Designing an antibody against a Pectinatus C40 family peptidase

An arginine sits in a loop of our target, offering a positive charge, hydrogen bond donors and a long flank to lean against. The target is a C40 family peptidase from Pectinatus, possibly a single domain of it. All structures and outcomes here are computed, and none has been confirmed by experiment.

The target sequence: MQYDDLIGIPFKDGGRDKTGLDCWGLAKEIYYRKGIDLPEFNISAMATNRITDALTKNKPLWKKLNKPEEYALVVIKLVCGGWADHVGVCIDNNKFIHAYRRTGVVIDRLPKWQSHIAGFYVPGWLR

The starting antibody Fv: VH: QVQLKESGPGLVAPSQSLSITCTVSGFSDTDYTDNWIRQPPGKGLEWLGMIHDQGYAAYNSALKSRLSITKDNSKSQVFLKMNSLQTDDTARYYCARVNDEDPPLYALAYWGQGTLVTVSA VL: DIQMTQTTSSLSASLGDRVTISCRASHDIEHDVNWYQQKPDGTLKLLIYYASELHSGVPSRFSGSGSGTDYSLTISNLEQEDVATYFCQQTYIVPETFGGGTKLEIK

Here is the predicted structure of the unmutated complex.
């Protein structure tokens, strides 16, 4: 799936359209294109454990993976040793797309972020 | 021996376009984020935009309609184009490269010397 | 957009002094502040990144501190080569923005 039309959309906290997206808004858009409606979360207010708790403790449940794959969420701790407070969507086993406040929507490389990755998650209810 | 060097036209007439090339040497890797910054005479620094290591550009919103930033990794060059120049676009133009951090913190660790561009009739 | 304000546009100090240059952001920028030195010939270099991290090769007499909206650069044991203009920069959100600069002179 090409995401060329999403690249360069500016970051906007709570953003859900092409005038601005936050990290969850981008994930919702990608999954919407795939036919999956993701729940609404306010990512800017979530603590690290709340993101992983939202994915693993509330329905619908996500399954944690040991490695990236297309469409998997990558959960990121923006502060090393801190909370997982950011999310992107893997496009393959080396790259992910995310709405990041310092760049807007870009494709980035997973190895460049490896020390800050908290995990990879896929929809558990579709398996 | 890391070096960034800007090459530009020096003098440009109003309403014309500016093209500046930043040539980078001394790096072993090819995927870096590079930035353009300008400084009008006697004034502070203004961020113009950047080109992400994967080739995606972001721009200062006040200037976005006039700017284009591109790069050619095979030549280690980053390009700035600015249209519809006015006399207040007179400035020293710098290219700068982001430090290779994990994750990127977007600090400008490497700077060119800058090139003066004068916009005058 | 986030505005960065350096209220002191110039200051004078003596060799060996300790000086502090302040920078205020219009919004909380979560330590995403960098400090740059611009020599009189226009050359720029990074001193401090992420509010307090010393860049490689920068003398330890430079230090950074702060949080939230208030940040500062401190130069201990001022030397003649420290004559320069100092800029703060936020990289919290695009567009990146710089403070107006603080010119340091030795009296």
């Amino acid at each position: 799936m090409q995401y060329d039309d999403l690249i360069g959309i500016p970051f906007k906290d709570g953003g859900r359209d092409k005038t601005g997206l936050d990290c969850w808004g981008l994930a919702k858009e990608i999954y919407y294109r795939k036919g999956i409606d993701l729940p609404e979360f306010n990512i800017s207010a979530m603590a690290t454990n709340r993101i992983t708790d939202a994915l693993t403790k509330n329905k619908p449940l996500w399954k944690k993976l040991n490695k990236p794959e297309e469409y998997a969420l990558v959960v990121i701790k923006l502060v090393c040793g801190g909370w997982a407070d950011h999310v992107g969507v893997c496009i393959d086993n080396n790259k992910f797309i995310h709405a990041y406040r310092r760049t807007g929507v870009v494709i980035d490389r997973l190895p460049k972020w490896q020390s800050h990755i908290a995990g990879f998650y896929v929809p558990g209810w579709l398996r | 021996q890391v070096q960034l060097k800007e090459s530009g036209p020096g003098l440009v007439a109003p309403s014309q376009s500016l093209s500046i090339t930043c040539t980078v040497s001394g790096f072993s890797d090819t995927d870096y984020t590079d930035n353009w910054i300008r400084q009008p005479p006697g004034k502070g620094l203004e961020w113009l935009g950047m080109i992400h290591d994967q080739g995606y550009a972001a721009y200062n919103s006040a200037l976005k309609s006039r700017l284009s930033i591109t790069k050619d990794n095979s030549k280690s060059q980053v390009f700035l184009k600015m249209n519809s120049l006015q006399t207040d676009d007179t400035a020293r133009y710098y290219c700068a490269r982001v430090n290779d951090e994990d994750p990127p913190l977007y600090a400008l660790a490497y700077w060119g010397q800058g090139t003066l561009v004068t916009v005058s009739a | 957009d986030i505005q960065m304000t350096q209220t002191t546009s110039s200051l004078s100090a003596s060799l060996g002094d300790r000086v502090t240059i302040s920078c205020r952001a219009s919004h909380d920028i979560e330590h995403d502040v960098n400090w740059y030195q611009q020599k009189p010939d226009g050359t720029l270099k990074l001193l401090i990144y992420y509010a307090s991290e010393l860049h490689s090769g920068v003398p330890s007499r430079f230090s950074g501190s702060g949080s939230g909206t208030d940040y500062s650069l401190t130069i201990s044991n001022l030397e003649q080569e420290d004559v320069a203009t100092y800029f703060c920069q936020q990289t919290y959100i695009v567009p990146e923005t710089f403070g107006g600069g603080t010119k340091l002179e030795i009296k």

Binder residues carry H: or L: for the heavy or light chain, target residues have no prefix, and numbering runs sequentially along each chain. Our arginine is Arg102, next to Arg101. Each trial alters the working design, the best so far, and is judged against it.

What happens to binding when the binder carries H:Pro104 to Thr? It is predicted to improve greatly, and we keep the change. In heavy CDR3, proline lay against Lys112 and Trp113, its backbone hydrogen bonded to Arg102. Threonine keeps that bond and Trp113, and trades Lys112 for Leu78 and His116. A small branched residue with a freer backbone may fit better between these side chains.

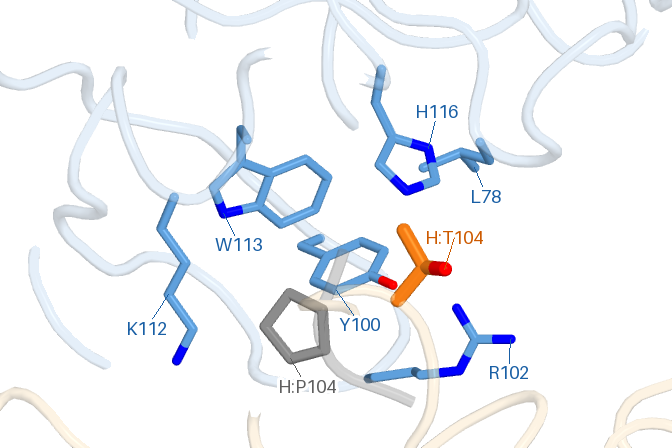
H:Pro104 to Thr near Leu78, Arg102, Trp113 and His116, with the old side chain gray, the new one orange and target residues blue. The close-ups each come from a single predicted structure, whose polar contacts are dashed; the discussion ignores those that don't recur across predictions.

Does H:Tyr106 to Leu give better affinity? No, predicted affinity is about equal, so tyrosine stays. The ring in heavy CDR3 touched Arg102 and Thr103, whereas leucine reaches only Arg102. New contacts elsewhere, including H:Asp31 against Arg109, may offset the loss.

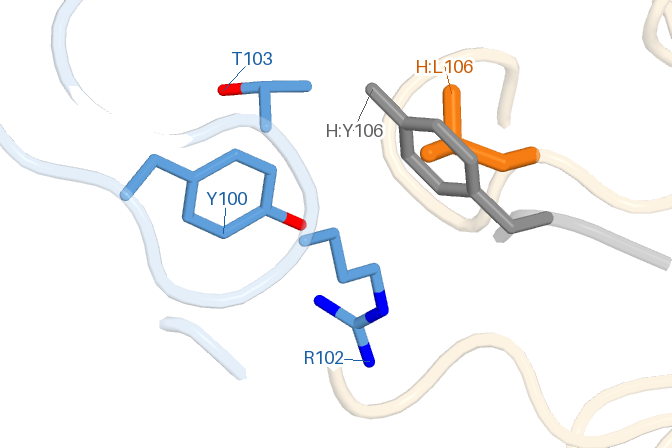
H:Tyr106 to Leu beside Tyr100, Arg102 and Thr103.

Take H:Met50 to Tyr, H:His52 to Leu and H:Pro103 to Gly together: do they help, hurt or do neither? They hurt predicted binding badly. Methionine had touched Thr103, histidine had met Val106 and hydrogen bonded to Asp108, and proline had rested on Lys112, Trp113 and His116. The altered binder cannot be placed reliably, so we cannot read new contacts or single out a cause.

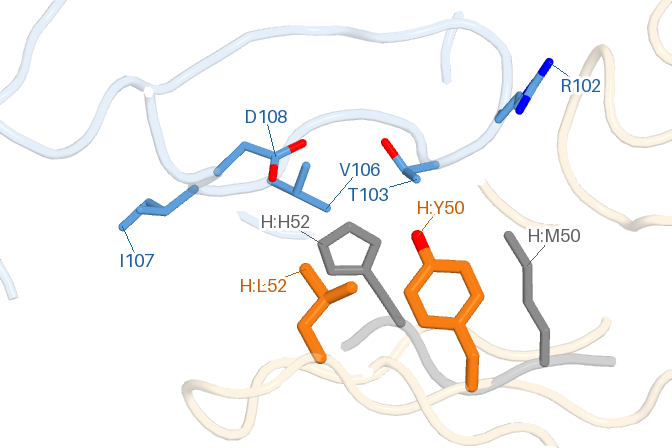
H:Met50 to Tyr and H:His52 to Leu near Thr103, Val106 and Asp108.

What becomes of binding with L:Asp32 to Tyr? It is expected to deteriorate. This light CDR1 aspartate formed salt bridges with Arg101 and Arg102. Tyrosine merely leans on Arg102, and the backbone bond from L:Tyr92 to Arg101 disappears too. A neutral ring seems a poor substitute for a negative charge beside these arginines.

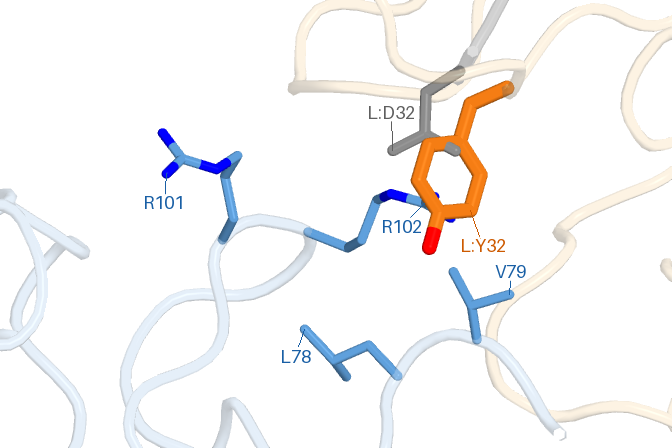
L:Asp32 to Tyr beside Arg101 and Arg102.

Do H:Asp102 to Tyr, L:Asp32 to Glu and L:Tyr92 to Arg raise affinity? No, modelled affinity is far poorer. Glutamate preserves the salt bridges, but the new tyrosine loses aspartate's hydrogen bond to His116. In light CDR3, the new arginine keeps the old contacts with Arg101 while bringing like charges together. Repulsion and the lost bond are both plausible causes, though neither is isolated.

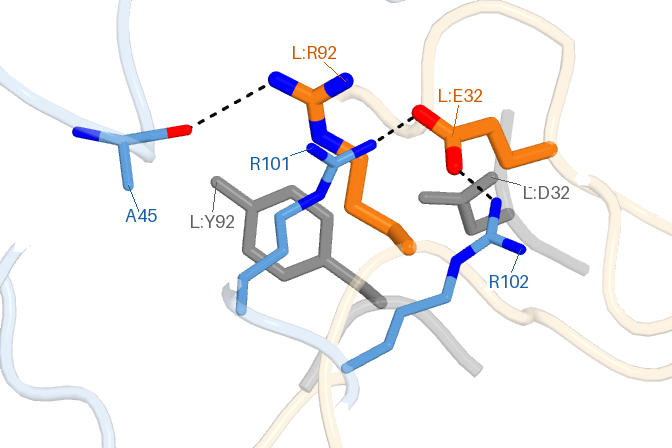
L:Tyr92 to Arg and L:Asp32 to Glu near Ala45, Arg101 and Arg102.

How would you rate H:Tyr56 to Ser? It helps predicted binding and joins the working design. The heavy CDR2 tyrosine lay against Ile7 and Val106, which serine only grazes. H:Gln54 gains contact with Ile107, while H:His52 loses its bond to Asp108. Less bulk may let the loop settle, but the contacts do not clearly explain the gain.

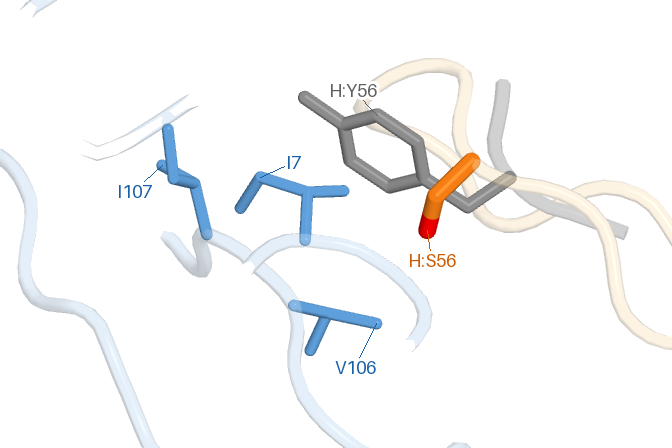
H:Tyr56 to Ser near Ile7, Val106 and Ile107.

What happens with H:His52 to Tyr, in the same loop? Predicted binding deteriorates sharply. Histidine sat against Val106 and Asp108; tyrosine keeps Val106 but meets Thr103 in place of Asp108. Heavy CDR3 also loses its contacts from H:Pro103 to Trp113 and His116, and from H:Thr104 to Leu78. The longer ring probably shifts the binder off these surfaces, at a cost that new hydrogen bonds do not repay.

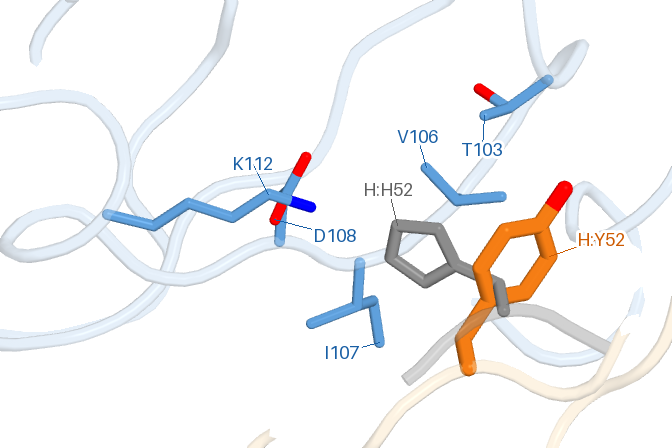
H:His52 to Tyr near Thr103, Val106 and Asp108.

Does L:Glu30 to Tyr give better affinity? No, computed affinity is poorer. This light CDR1 glutamate only skimmed Ala45, Met46 and Arg101, while tyrosine makes firm contact with Met46. Why should that cost anything? Perhaps the acid attracted Arg101 from a distance; the contacts alone do not tell us.

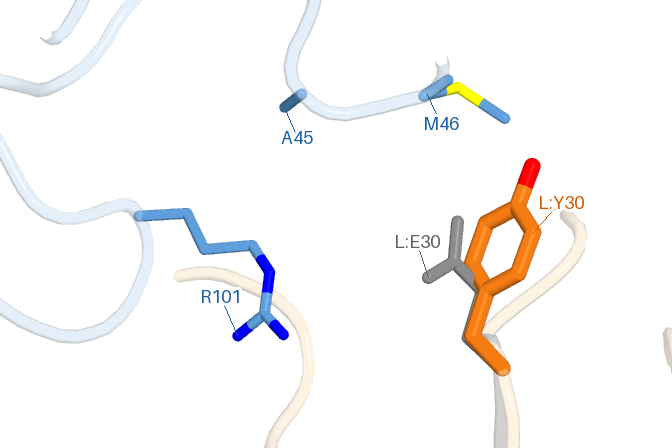
L:Glu30 to Tyr near Ala45, Met46 and Arg101.

Is L:Thr91 to Asp helpful, harmful or neutral? It is neutral in the prediction, so threonine stays. Aspartate retains this light CDR3 position's backbone bond to Arg102 and adds a salt bridge to it. With L:Asp32 already pairing with that arginine, another acid may earn only what it costs to draw it out of water.

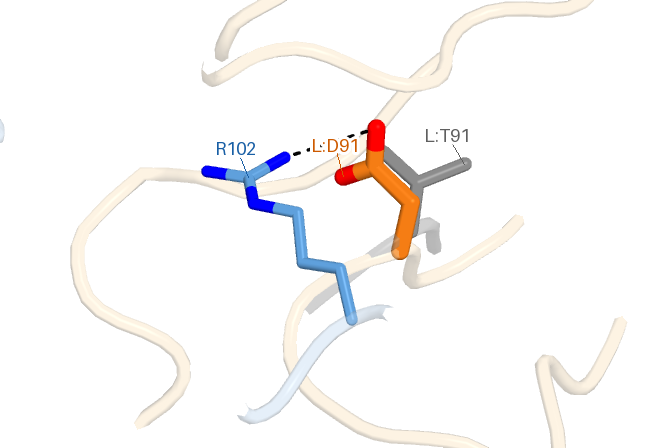
L:Thr91 to Asp beside Arg102.

What happens with H:Asp102 to Glu, L:Ile93 to Gln and L:Glu96 to Trp? Binding is expected to improve, and all three carry forward. The longer acid keeps the hydrogen bond to His116, while glutamine largely gives up isoleucine's contact with Arg101. In light CDR3, L:Glu96 had no stable partner, but tryptophan hydrogen bonds to the Arg102 backbone and rests against Thr103. H:His52 also gains a bond to the Ile107 backbone. Tryptophan is a tempting explanation, but the credit belongs to the set.

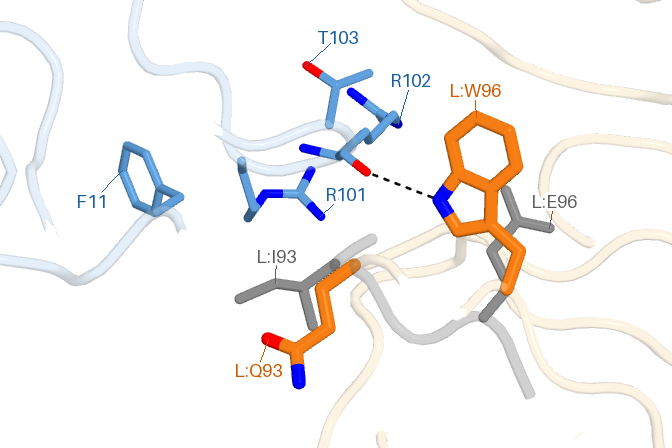
L:Ile93 to Gln and L:Glu96 to Trp near Arg101, Arg102 and Thr103.

Do H:Asp53 to Ser, H:Leu105 to Ala and L:Tyr50 to Leu give better affinity? No, predicted affinity is far poorer. The latter two positions only brush Arg102, before and after. Serine removes an awkward closeness to Asp108 but also the salt bridge to Lys112, and neighboring H:Gln54 lets go of Lys95, Asp108 and Arg109. A loosened heavy CDR2 may be responsible, though the changes are not separated.

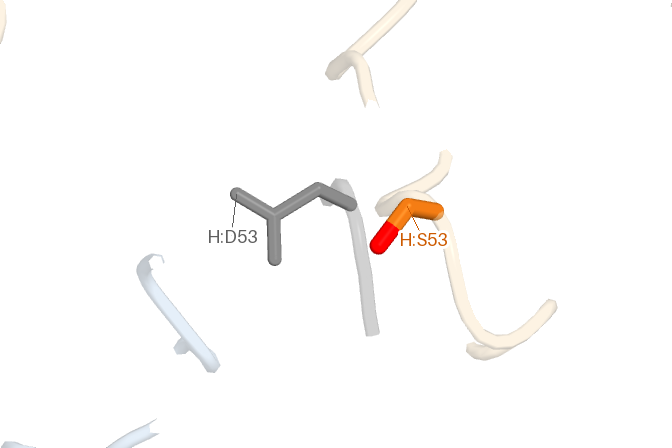
H:Asp53 to Ser, with the old binder laid onto the new pose and no target residue close enough to draw.

How would you rate H:Thr33 to Phe, L:Thr91 to Asp and L:Val94 to Thr? They hurt predicted binding greatly. Phenylalanine in heavy CDR1 reaches Val106, where threonine had no lasting contact, and H:His52 loses both Val106 and its Ile107 bond. Aspartate again pairs with Arg102. L:Thr94 still touches Thr103 but lacks valine's backbone bond to Arg102. Since the aspartate was neutral earlier, suspicion falls on the other changes, perhaps through crowding of the histidine.

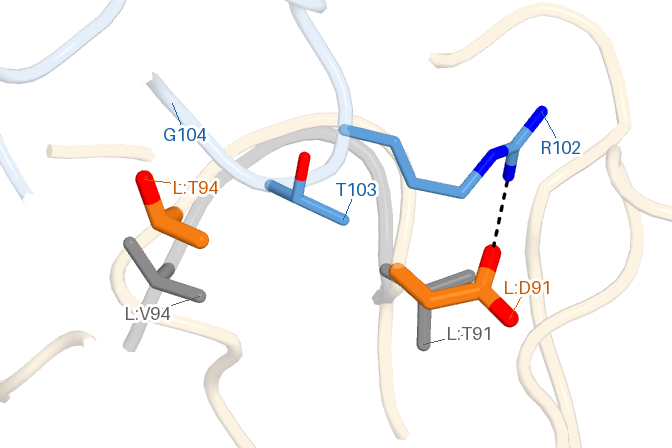
L:Val94 to Thr and L:Thr91 to Asp near Arg102, Thr103 and Gly104.

What becomes of binding with H:Gln54 to Glu, H:Ala57 to Thr and H:Tyr106 to Leu? It is predicted to deteriorate. Glutamine hydrogen bonded to Lys95 and touched Ile107, Asp108 and Arg109; glutamate keeps only Ile107, possibly repelled by Asp108. Threonine adds just a faint touch on Ile7 and Gly8, and leucine retains only Arg102. This trial cannot apportion the loss.

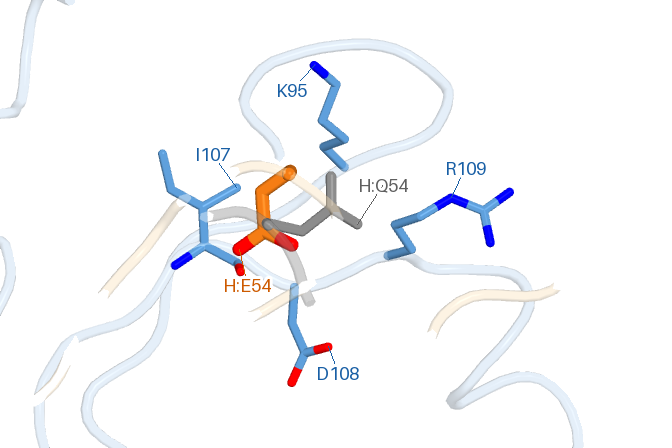
H:Gln54 to Glu near Lys95, Ile107, Asp108 and Arg109.

Does H:Tyr106 to Leu alone give better affinity in the present working design? No, modelled affinity is poorer. Tyrosine now touches Tyr100 as well as Arg102 and Thr103. Leucine keeps only Arg102, and backbone bonds from H:Thr104 to Tyr100 and L:Val94 to Arg102 disappear. The same change was neutral earlier, so the ring apparently matters more as its surroundings change.

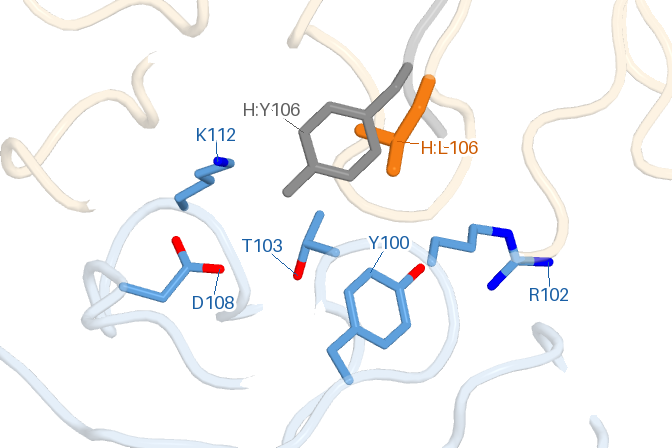
H:Tyr106 to Leu near Tyr100, Arg102 and Thr103.

The best design overall carries H:Tyr56 to Ser, H:Asp102 to Glu, H:Pro104 to Thr, L:Ile93 to Gln and L:Glu96 to Trp. Its interface is confidently modelled, and its predicted binding is far better than at the start.

Its sequence: VH: QVQLKESGPGLVAPSQSLSITCTVSGFSDTDYTDNWIRQPPGKGLEWLGMIHDQGSAAYNSALKSRLSITKDNSKSQVFLKMNSLQTDDTARYYCARVNDEEPTLYALAYWGQGTLVTVSA VL: DIQMTQTTSSLSASLGDRVTISCRASHDIEHDVNWYQQKPDGTLKLLIYYASELHSGVPSRFSGSGSGTDYSLTISNLEQEDVATYFCQQTYQVPWTFGGGTKLEIK

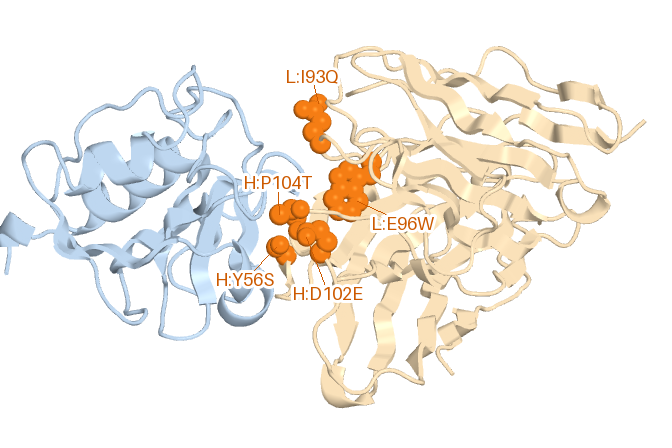
The final complex, target pale blue and binder pale orange, with side chains that differ from the start as orange spheres.

So what does this target want? At Arg101 and Arg102, the predictions favor an acid at L:32, with H:Thr104, L:Val94 and L:Trp96 supplying hydrogen bonds to Arg102 and an aromatic ring at H:106 lying alongside. Over Trp113 and His116, they favor compact H:Pro103 and H:Thr104, with an acid at H:102 bonding to His116. Along the strand from Val106 to Arg109, they favor histidine at H:52 and a small side chain at H:56, and less certainly an acid at H:53 for Lys112 and a neutral amide at H:54 for Lys95. They disfavor tyrosine at H:52 or in place of the light CDR1 acids and, more tentatively, bulk at H:33 or a positive charge beside Arg101.